Edits to a minibinder against an ABC transporter ATP-binding protein

Target, an ABC transporter ATP-binding protein: MSGDIPILSTKGISKSFGGLQALIDVSFEVYRGEVFGIIGPNGSGKTTLINCITGFIKIDSGTVYFKEKNITGWKAHKIAHEGIARTFQIMRPYYSLPAYKNLIIPLWSPRARKIGGWRGGGKHGDRDTVAVDILEEIGFERDSKVPYKIASTLPTGYQKRLELARCIAVRPEIIFCDEVFSGLSMSEIAGMLPLIEKMKSDGITLIMIEHRLRELFRVADRVMALNFGEKIAEGEPFVVIEDKRVKEAYLGTEEV

Starting minibinder, 84 residues: DEEELKEALKEFLKEIFKELLDEAKAEKYAETVVKKILKDEDIRKEFKKLSESSDDSDLMEAIADDPDILHFVLYPIEEFLQKN

Folding the sequences together gives this model.
Amino acid sequence: MSGDIPILSTKGISKSFGGLQALIDVSFEVYRGEVFGIIGPNGSGKTTLINCITGFIKIDSGTVYFKEKNITGWKAHKIAHEGIARTFQIMRPYYSLPAYKNLIIPLWSPRARKIGGWRGGGKHGDRDTVAVDILEEIGFERDSKVPYKIASTLPTGYQKRLELARCIAVRPEIIFCDEVFSGLSMSEIAGMLPLIEKMKSDGITLIMIEHRLRELFRVADRVMALNFGEKIAEGEPFVVIEDKRVKEAYLGTEEV
Amino acid sequence: DEEELKEALKEFLKEIFKELLDEAKAEKYAETVVKKILKDEDIRKEFKKLSESSDDSDLMEAIADDPDILHFVLYPIEEFLQKN
């Protein structure tokens, strides 16, 4: 029915390391406003795929499109400038600085400044104000001291939210979330799910790698399963997890 | 010409460090990071091209708006902060 153009697509992405085929002919599409999950056992190629798409690893063959633009082979910082952000991209948060100060460098980025993240007026006050505004949207209470605490003193759930806030600060169209549920309690994840839904409703497309499948499936619209570098299934989360090939991939590994 | 580039980059870095830290540290840290950035010949070539395509009054703005700044300046600042 819809003639929508995908916001991200890959065609035949392949990558080898010294003869080991980490990715084999991986093709998929993600549509604007989706929460798209990438699942599979450890060693299935999930992280390599994201590294290839985001420009941290050079692909051997295939193409990557962002909207209608061929971004194959672009450097990571050029891809980031176009509006594709990633949690834990190059560096972790500066744990010796206050939480809100961790947004200052992303807010200095050319993309953030071009879109008006640091110009005065309305929601675009000085960068400190914008940083606290973003933190509030991701669940830091403005009238608490939490946005101003040294980042290393924050509970793990808040540190994960800080990573998302750093991505939001560059005004992305796509965020790659690399295991943002990892290390969190059920209560902490439950608190993050509404924030993920808000980012989606604000027009951000989310591509999420997770091992916590039950939690991922509470927010994901579609998922793709990888095994030994190949896409073995794609579709609605509960249909994909019941696919025989997917079930066998997880049974064939020790995911303990 | 190279001194002008160094001063423009230093002033850009000082503005960022003032927002992150305090005025006293901003000068020292900006000086340190400028030296590290300009040790790389490829980076110096890129910034020299930028300065030649801009008039002198706009050099700092041209540096700040360049999409390659993420790689050459902003990420090295983040790397420096992780170590200090």

The site centred on a hydrophobic patch formed by target I104, I105 and W108. Binder helix 1 lay against it, while helix 5 ran from target H77 and P110 past I105 to Y94. Target R113, R127 and R166 offered positive charges around the patch. All structures were predicted, and every outcome was computed from them rather than measured. Each variant was made from the template, the best design up to that point, and compared with it. Edits always name binder residues.

E79I+Q82D changed neighbours of target M91, of which Q82 also touched target Y94 and hydrogen-bonded to the R92 backbone. The variant ranked worse. I79 only grazed M91, and D82 kept M91 but lost its other partners, probably because aspartate is shorter and lacks glutamine's amide donor.

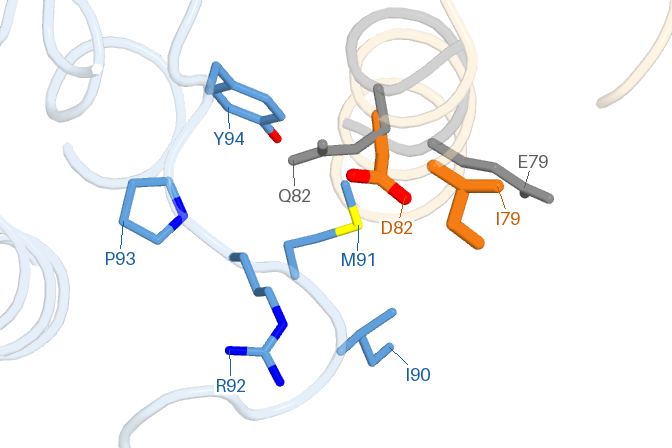
E79I+Q82D with target M91, R92 and Y94, showing old side chains in gray, new ones in orange and target residues in blue. These views use one predicted model apiece and draw its polar contacts as dashes; the description keeps to bonds found in a majority of the models.

In E15K+F72Y, the old glutamate lay against target W108 and the phenylalanine had no lasting target contact. This pair ranked better and became the template. K15 stayed on W108, Y72 found no steady partner, and binder L20 gained contact with target K101. Lysine may suit the electron-rich tryptophan ring better than glutamate does, although neither edit was tested alone.

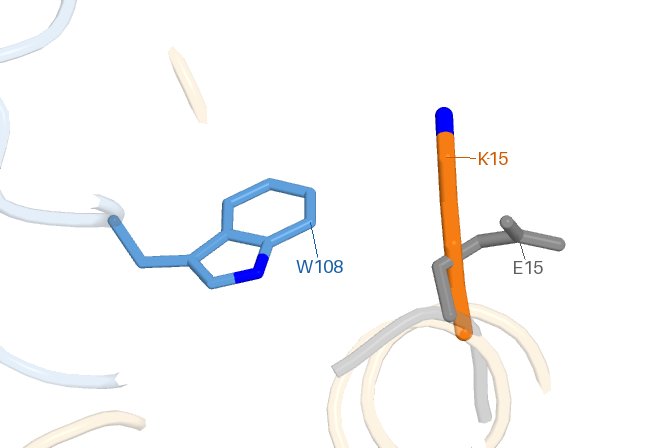
E15K with target W108.

L70E+Y75W+N84I replaced residues touching target P110, H77 and, faintly, S96, respectively. The ranking hardly moved, and the template was kept. E70 met target S109 and P110, W75 spread across A76, H77 and I90, and I84 remained marginal. The wider contact brought no net benefit.

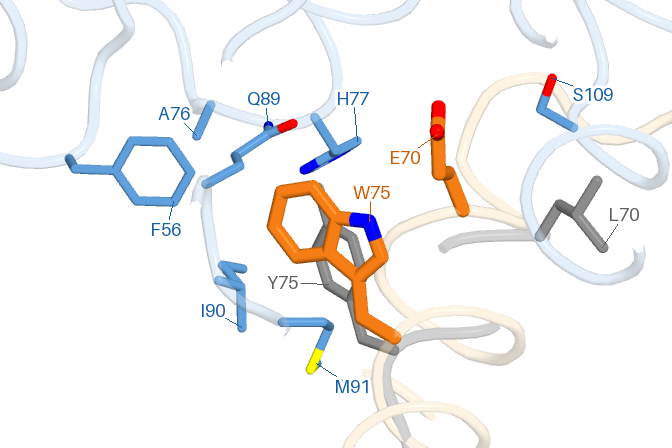
L70E+Y75W with target A76, H77, I90 and S109.

E19R+L20M+H71F+L74I altered both interface helices. Binder E19 had formed a salt bridge with target R127 and hydrogen bonds with W108 and, through backbone, K101. Binder L20 and L74 had covered the hydrophobic patch, and H71 had rested on target H77. The result ranked far worse, and the binder could not be placed reliably. An arginine facing R127 plausibly turned attraction into repulsion, though the other edits may have contributed.

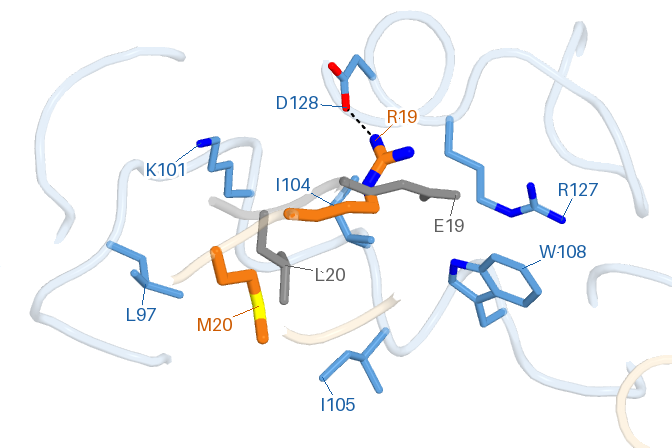
E19R+L20M with target K101, I104, I105, W108 and R127.

Before I16F+D68W+L74M, binder I16 touched target W108, L74 touched I105 and W108, and D68 made a hydrogen bond to target H77 and a salt bridge to K78. This variant ranked worse. The binder sat differently, with F16 brushing target I105, M74 against Y94 and I105, and W68 without a stable partner. Reshaped side chains beside W108 and the loss of the aspartate's polar bonds may together have shifted it.

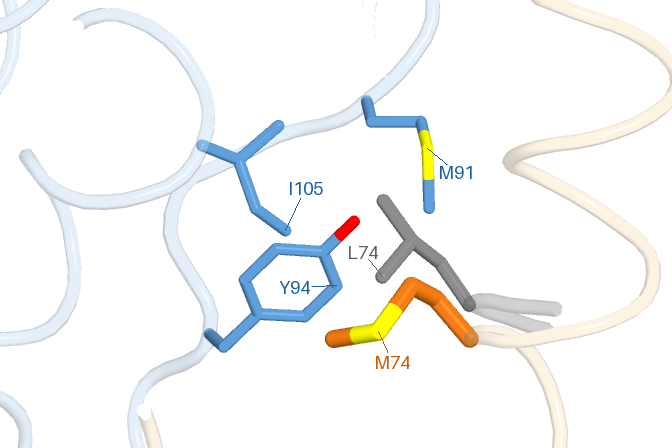
L74M with target M91, Y94 and I105, the old binder laid onto the new pose.

P67L+L74H+N84T replaced the proline against target H81 and P110, the leucine on I105 and W108, and the terminal residue near S96. It ranked far worse. L67 made a backbone hydrogen bond to target H81, but H74 and T84 held no steady contact, and binder E78 lost its hydrogen bond to target Y94. A polar histidine was probably a poor match for the hydrophobic patch.

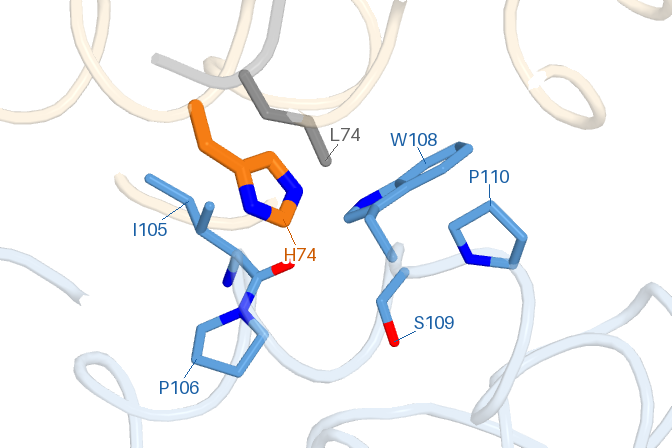
L74H with target I105, W108 and S109.

E19T+E61N+L81D+Q82R changed the partner of target R127, a glutamate with no regular contact, and the two residues resting on target Y94 near the binder's C-terminus, with Q82 also bonded to the R92 backbone. The combination ranked far worse and gave no dependable binding geometry. Threonine cannot supply the salt bridge and aspartate is poorly suited to covering an aromatic ring, so both helices may have lost their hold.

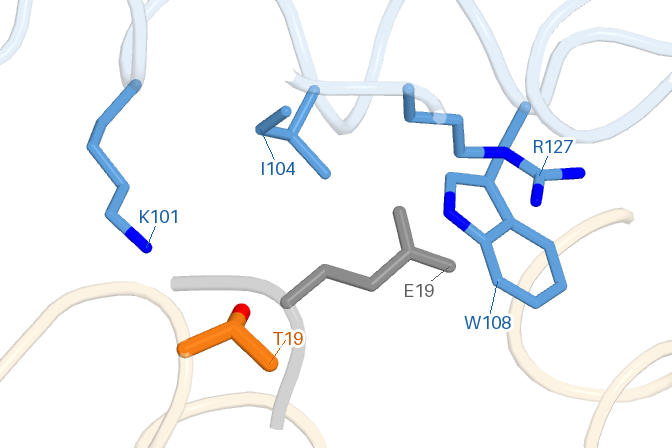
E19T with target K101, I104, W108 and R127.

In D68P+L81F+N84Q, the outgoing aspartate bonded to target H77 and K78, the leucine touched Y94, and the asparagine skimmed S96. A far worse ranking followed. P68 only grazed target H77 and H81, and Q84 had no stable contact. F81 reached target Y94 and I105, while binder L74 lost I105. The larger ring may have displaced that leucine, compounding the loss of the polar bonds.

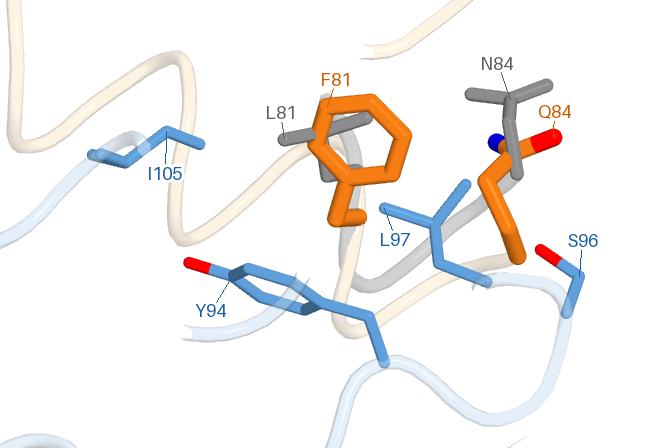
L81F+N84Q with target Y94, S96, L97 and I105.

D42E+A64N+Y75M+N84Q involved, in order, a residue without steady contact, one with a backbone hydrogen bond to target R113, one against H77 and one near S96. The variant ranked better and was carried forward. N64 hydrogen-bonded to R113, E42 and M75 had no persistent partners, and Q84 stayed marginal. The asparagine amide may have helped, but the contacts did not fully explain the gain, since binder D65 lost its salt bridge to R113, and F12 and P67 eased away from target W108 and H81.

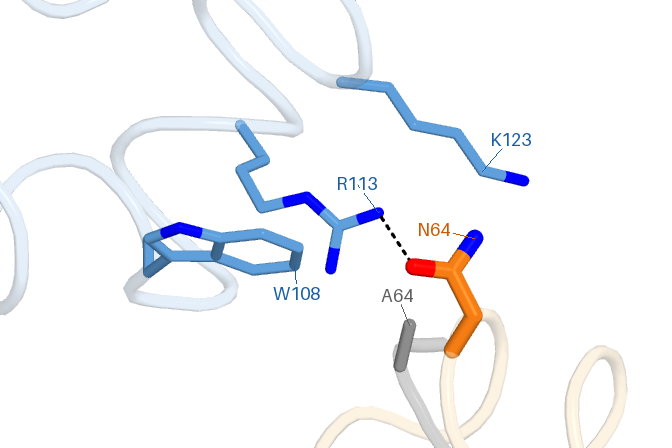
A64N with target W108, R113 and K123.

F12M+E42Q edited a phenylalanine that now only brushed target W108 and a glutamate with no steady partner. The pair ranked far worse. Neither new residue engaged the target, and binder L20, N64 and D68 lost interactions with target K101, R113 and K78, respectively. The effect seemed indirect, perhaps because F12 helped position the binder's helices.

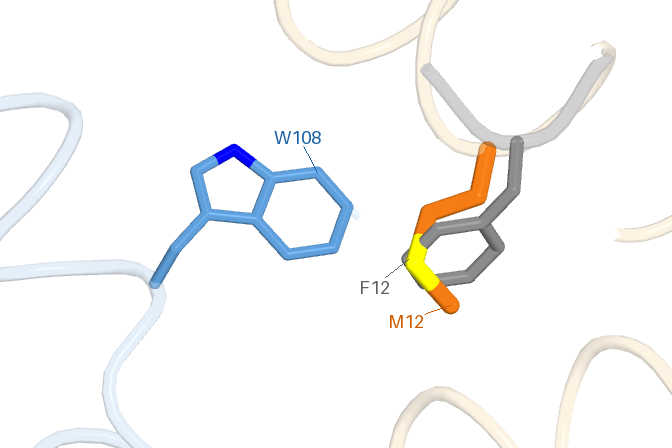
F12M with target W108.

E19A+L20M+I77V+L81D replaced the glutamate paired with target R127 and hydrophobic residues covering target I104, I105 and Y94. This design also ranked far worse, with no trustworthy placement on the target. Removing the salt bridge while trimming nonpolar contact was a likely cause.

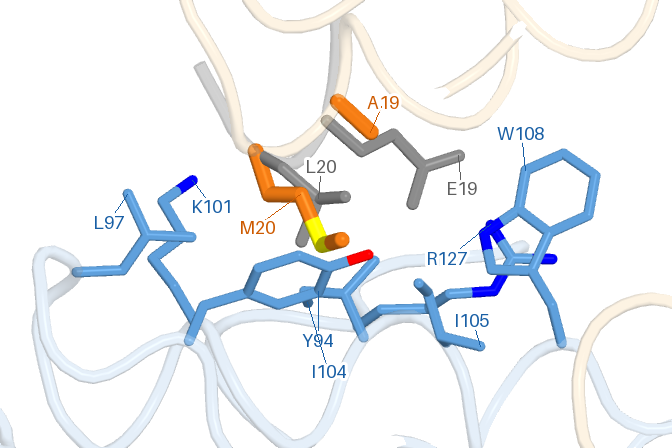
E19A+L20M with target K101, I104, I105, W108 and R127.

I16M+P67V changed residues lying against target W108 and P110, respectively. It ranked far worse. Both contacts survived and V67 added target H81, although binder I77 lost target I105. These small shifts did not readily explain the drop; proline may have been important for shaping the start of helix 5.

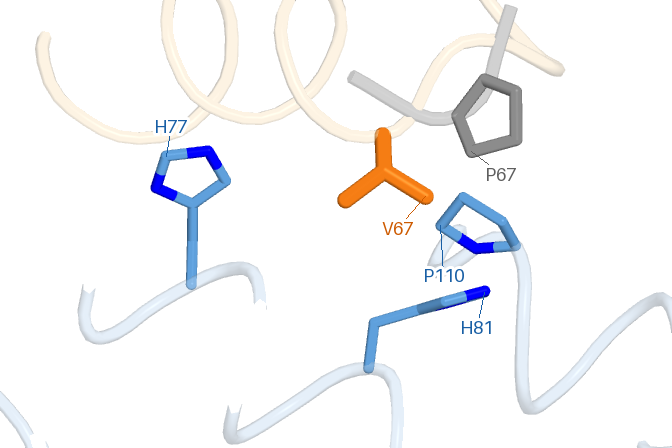
P67V with target H77, H81 and P110.

In F12D+L20V+L70Q+H71Q, the helix 1 residues had skimmed target W108 and covered K101, I104 and I105, while the helix 5 pair had touched target P110 and H77. The variant ranked far worse, and its position on the target was uncertain. A charge in place of F12, together with the loss of both leucines, could have disturbed the fold as well as the interface.

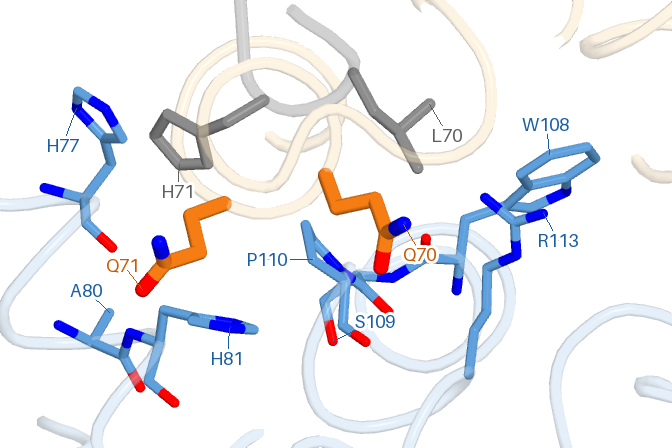
L70Q+H71Q with target H77, P110 and R113, the variant laid onto the earlier design's pose.

D68Y+E78A replaced the acids paired with target K78 and R166; binder E78 also hydrogen-bonded to target Y94 and touched I105. The ranking was far worse. Y68 lay against target H77 and K78, while A78 retained only nonpolar contact with Y94. Packing apparently could not make up for the lost salt bridges.

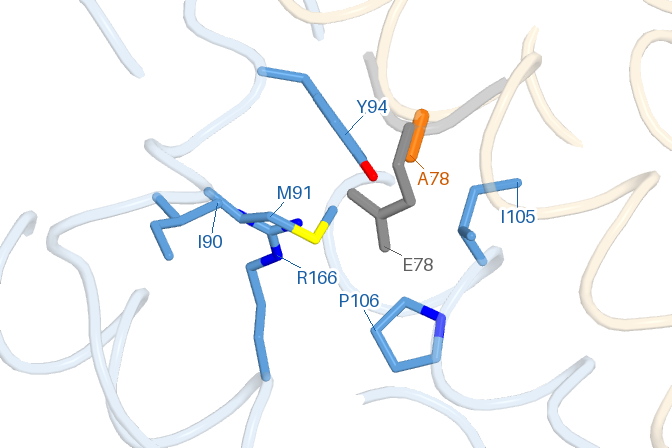
E78A with target Y94, I105 and R166.

L21V+A24K+H71T changed a loop residue grazing target L97, a helix 2 residue without lasting contact, and the histidine against target H77. It ranked better and became the template. The new residues had the same contacts as the old, leaving the gain unexplained. A compact threonine may have fitted more easily beside H77, but it was not tested alone.

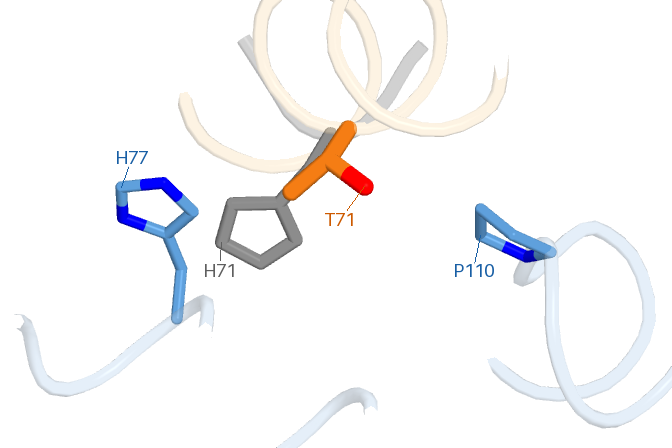
H71T with target H77 and P110.

S54T+E78D altered a loop serine with no regular partner and shortened the acid contacting target Y94, I105 and R166. The variant ranked about level and was not adopted. T54 stayed unengaged, while D78 kept its bonds to Y94 and R166 but lost I105. Binder Q82 also lost its bond to the target R92 backbone. Charge appeared to matter more than length at position 78.

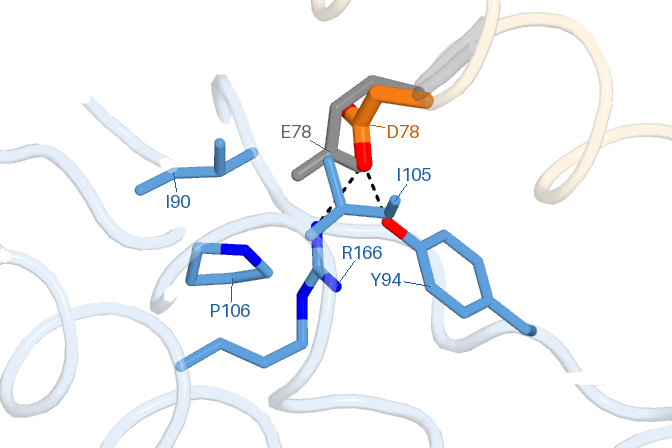
E78D with target I90, Y94, I105 and R166.

E4N+E78D combined the same shortening with an edit to a helix 1 glutamate that had no steady contact. Again the ranking was essentially unchanged, and the template stayed. N4 found no partner, D78 behaved as before, and binder Q82 lost its bonds to the target I90 and R92 backbone. This supported the inference that either acid could serve target Y94 and R166.

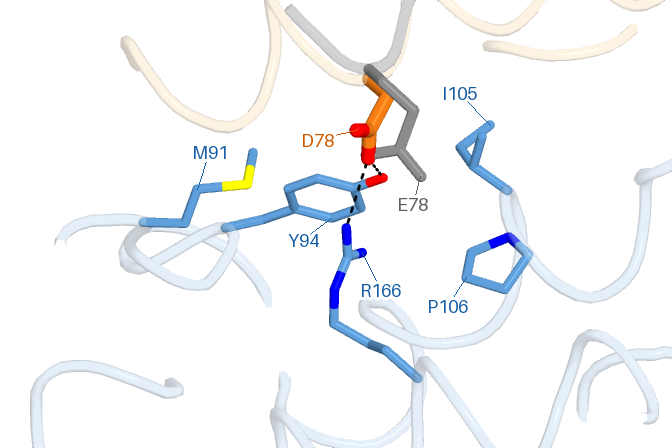
E78D with target M91, Y94, I105 and R166.

The best design carried E15K+L21V+A24K+D42E+A64N+H71T+F72Y+Y75M+N84Q. It ranked far better than the start, and its interface was predicted with confidence. In this model, binder E42 also formed a salt bridge with target K75.

Final sequence: DEEELKEALKEFLKKIFKELVDEKKAEKYAETVVKKILKDEEIRKEFKKLSESSDDSDLMEAINDDPDILTYVLMPIEEFLQKQ

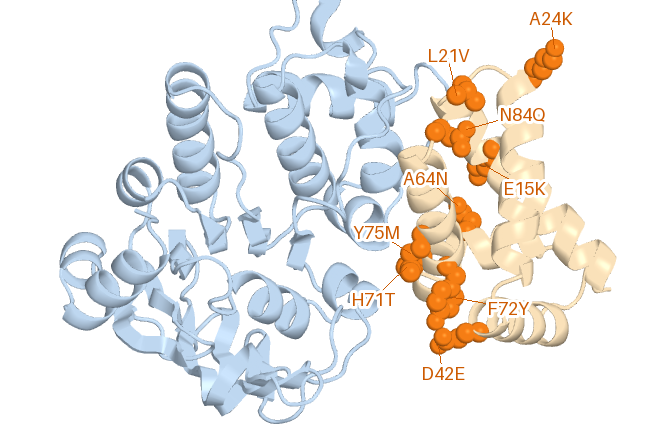
The whole final complex, with the target in pale blue, the binder in pale orange and side chains that differ from the start as orange spheres.

Overall, the predictions favored a hydrophobic centre bordered by acids, although combined edits left individual contributions uncertain. Aliphatic side chains at binder I16, L20, L74 and I77 covered target I104, I105 and W108, with L81 on Y94. Around them, the preferred pattern was glutamate at binder position 19 for target R127 and W108, aspartate at 68 for target K78, and either acid at 78 for target R166 and Y94. The best-ranked designs kept binder F12, P67 and Q82, and gains came with sets of edits that included lysine at 15, asparagine at 64 and threonine at 71. The predictions disfavored variants that removed the acids at 19, 68 or 78 or put polar residues at 74 or 81, and they showed no advantage from adding bulky aromatic side chains to the interface.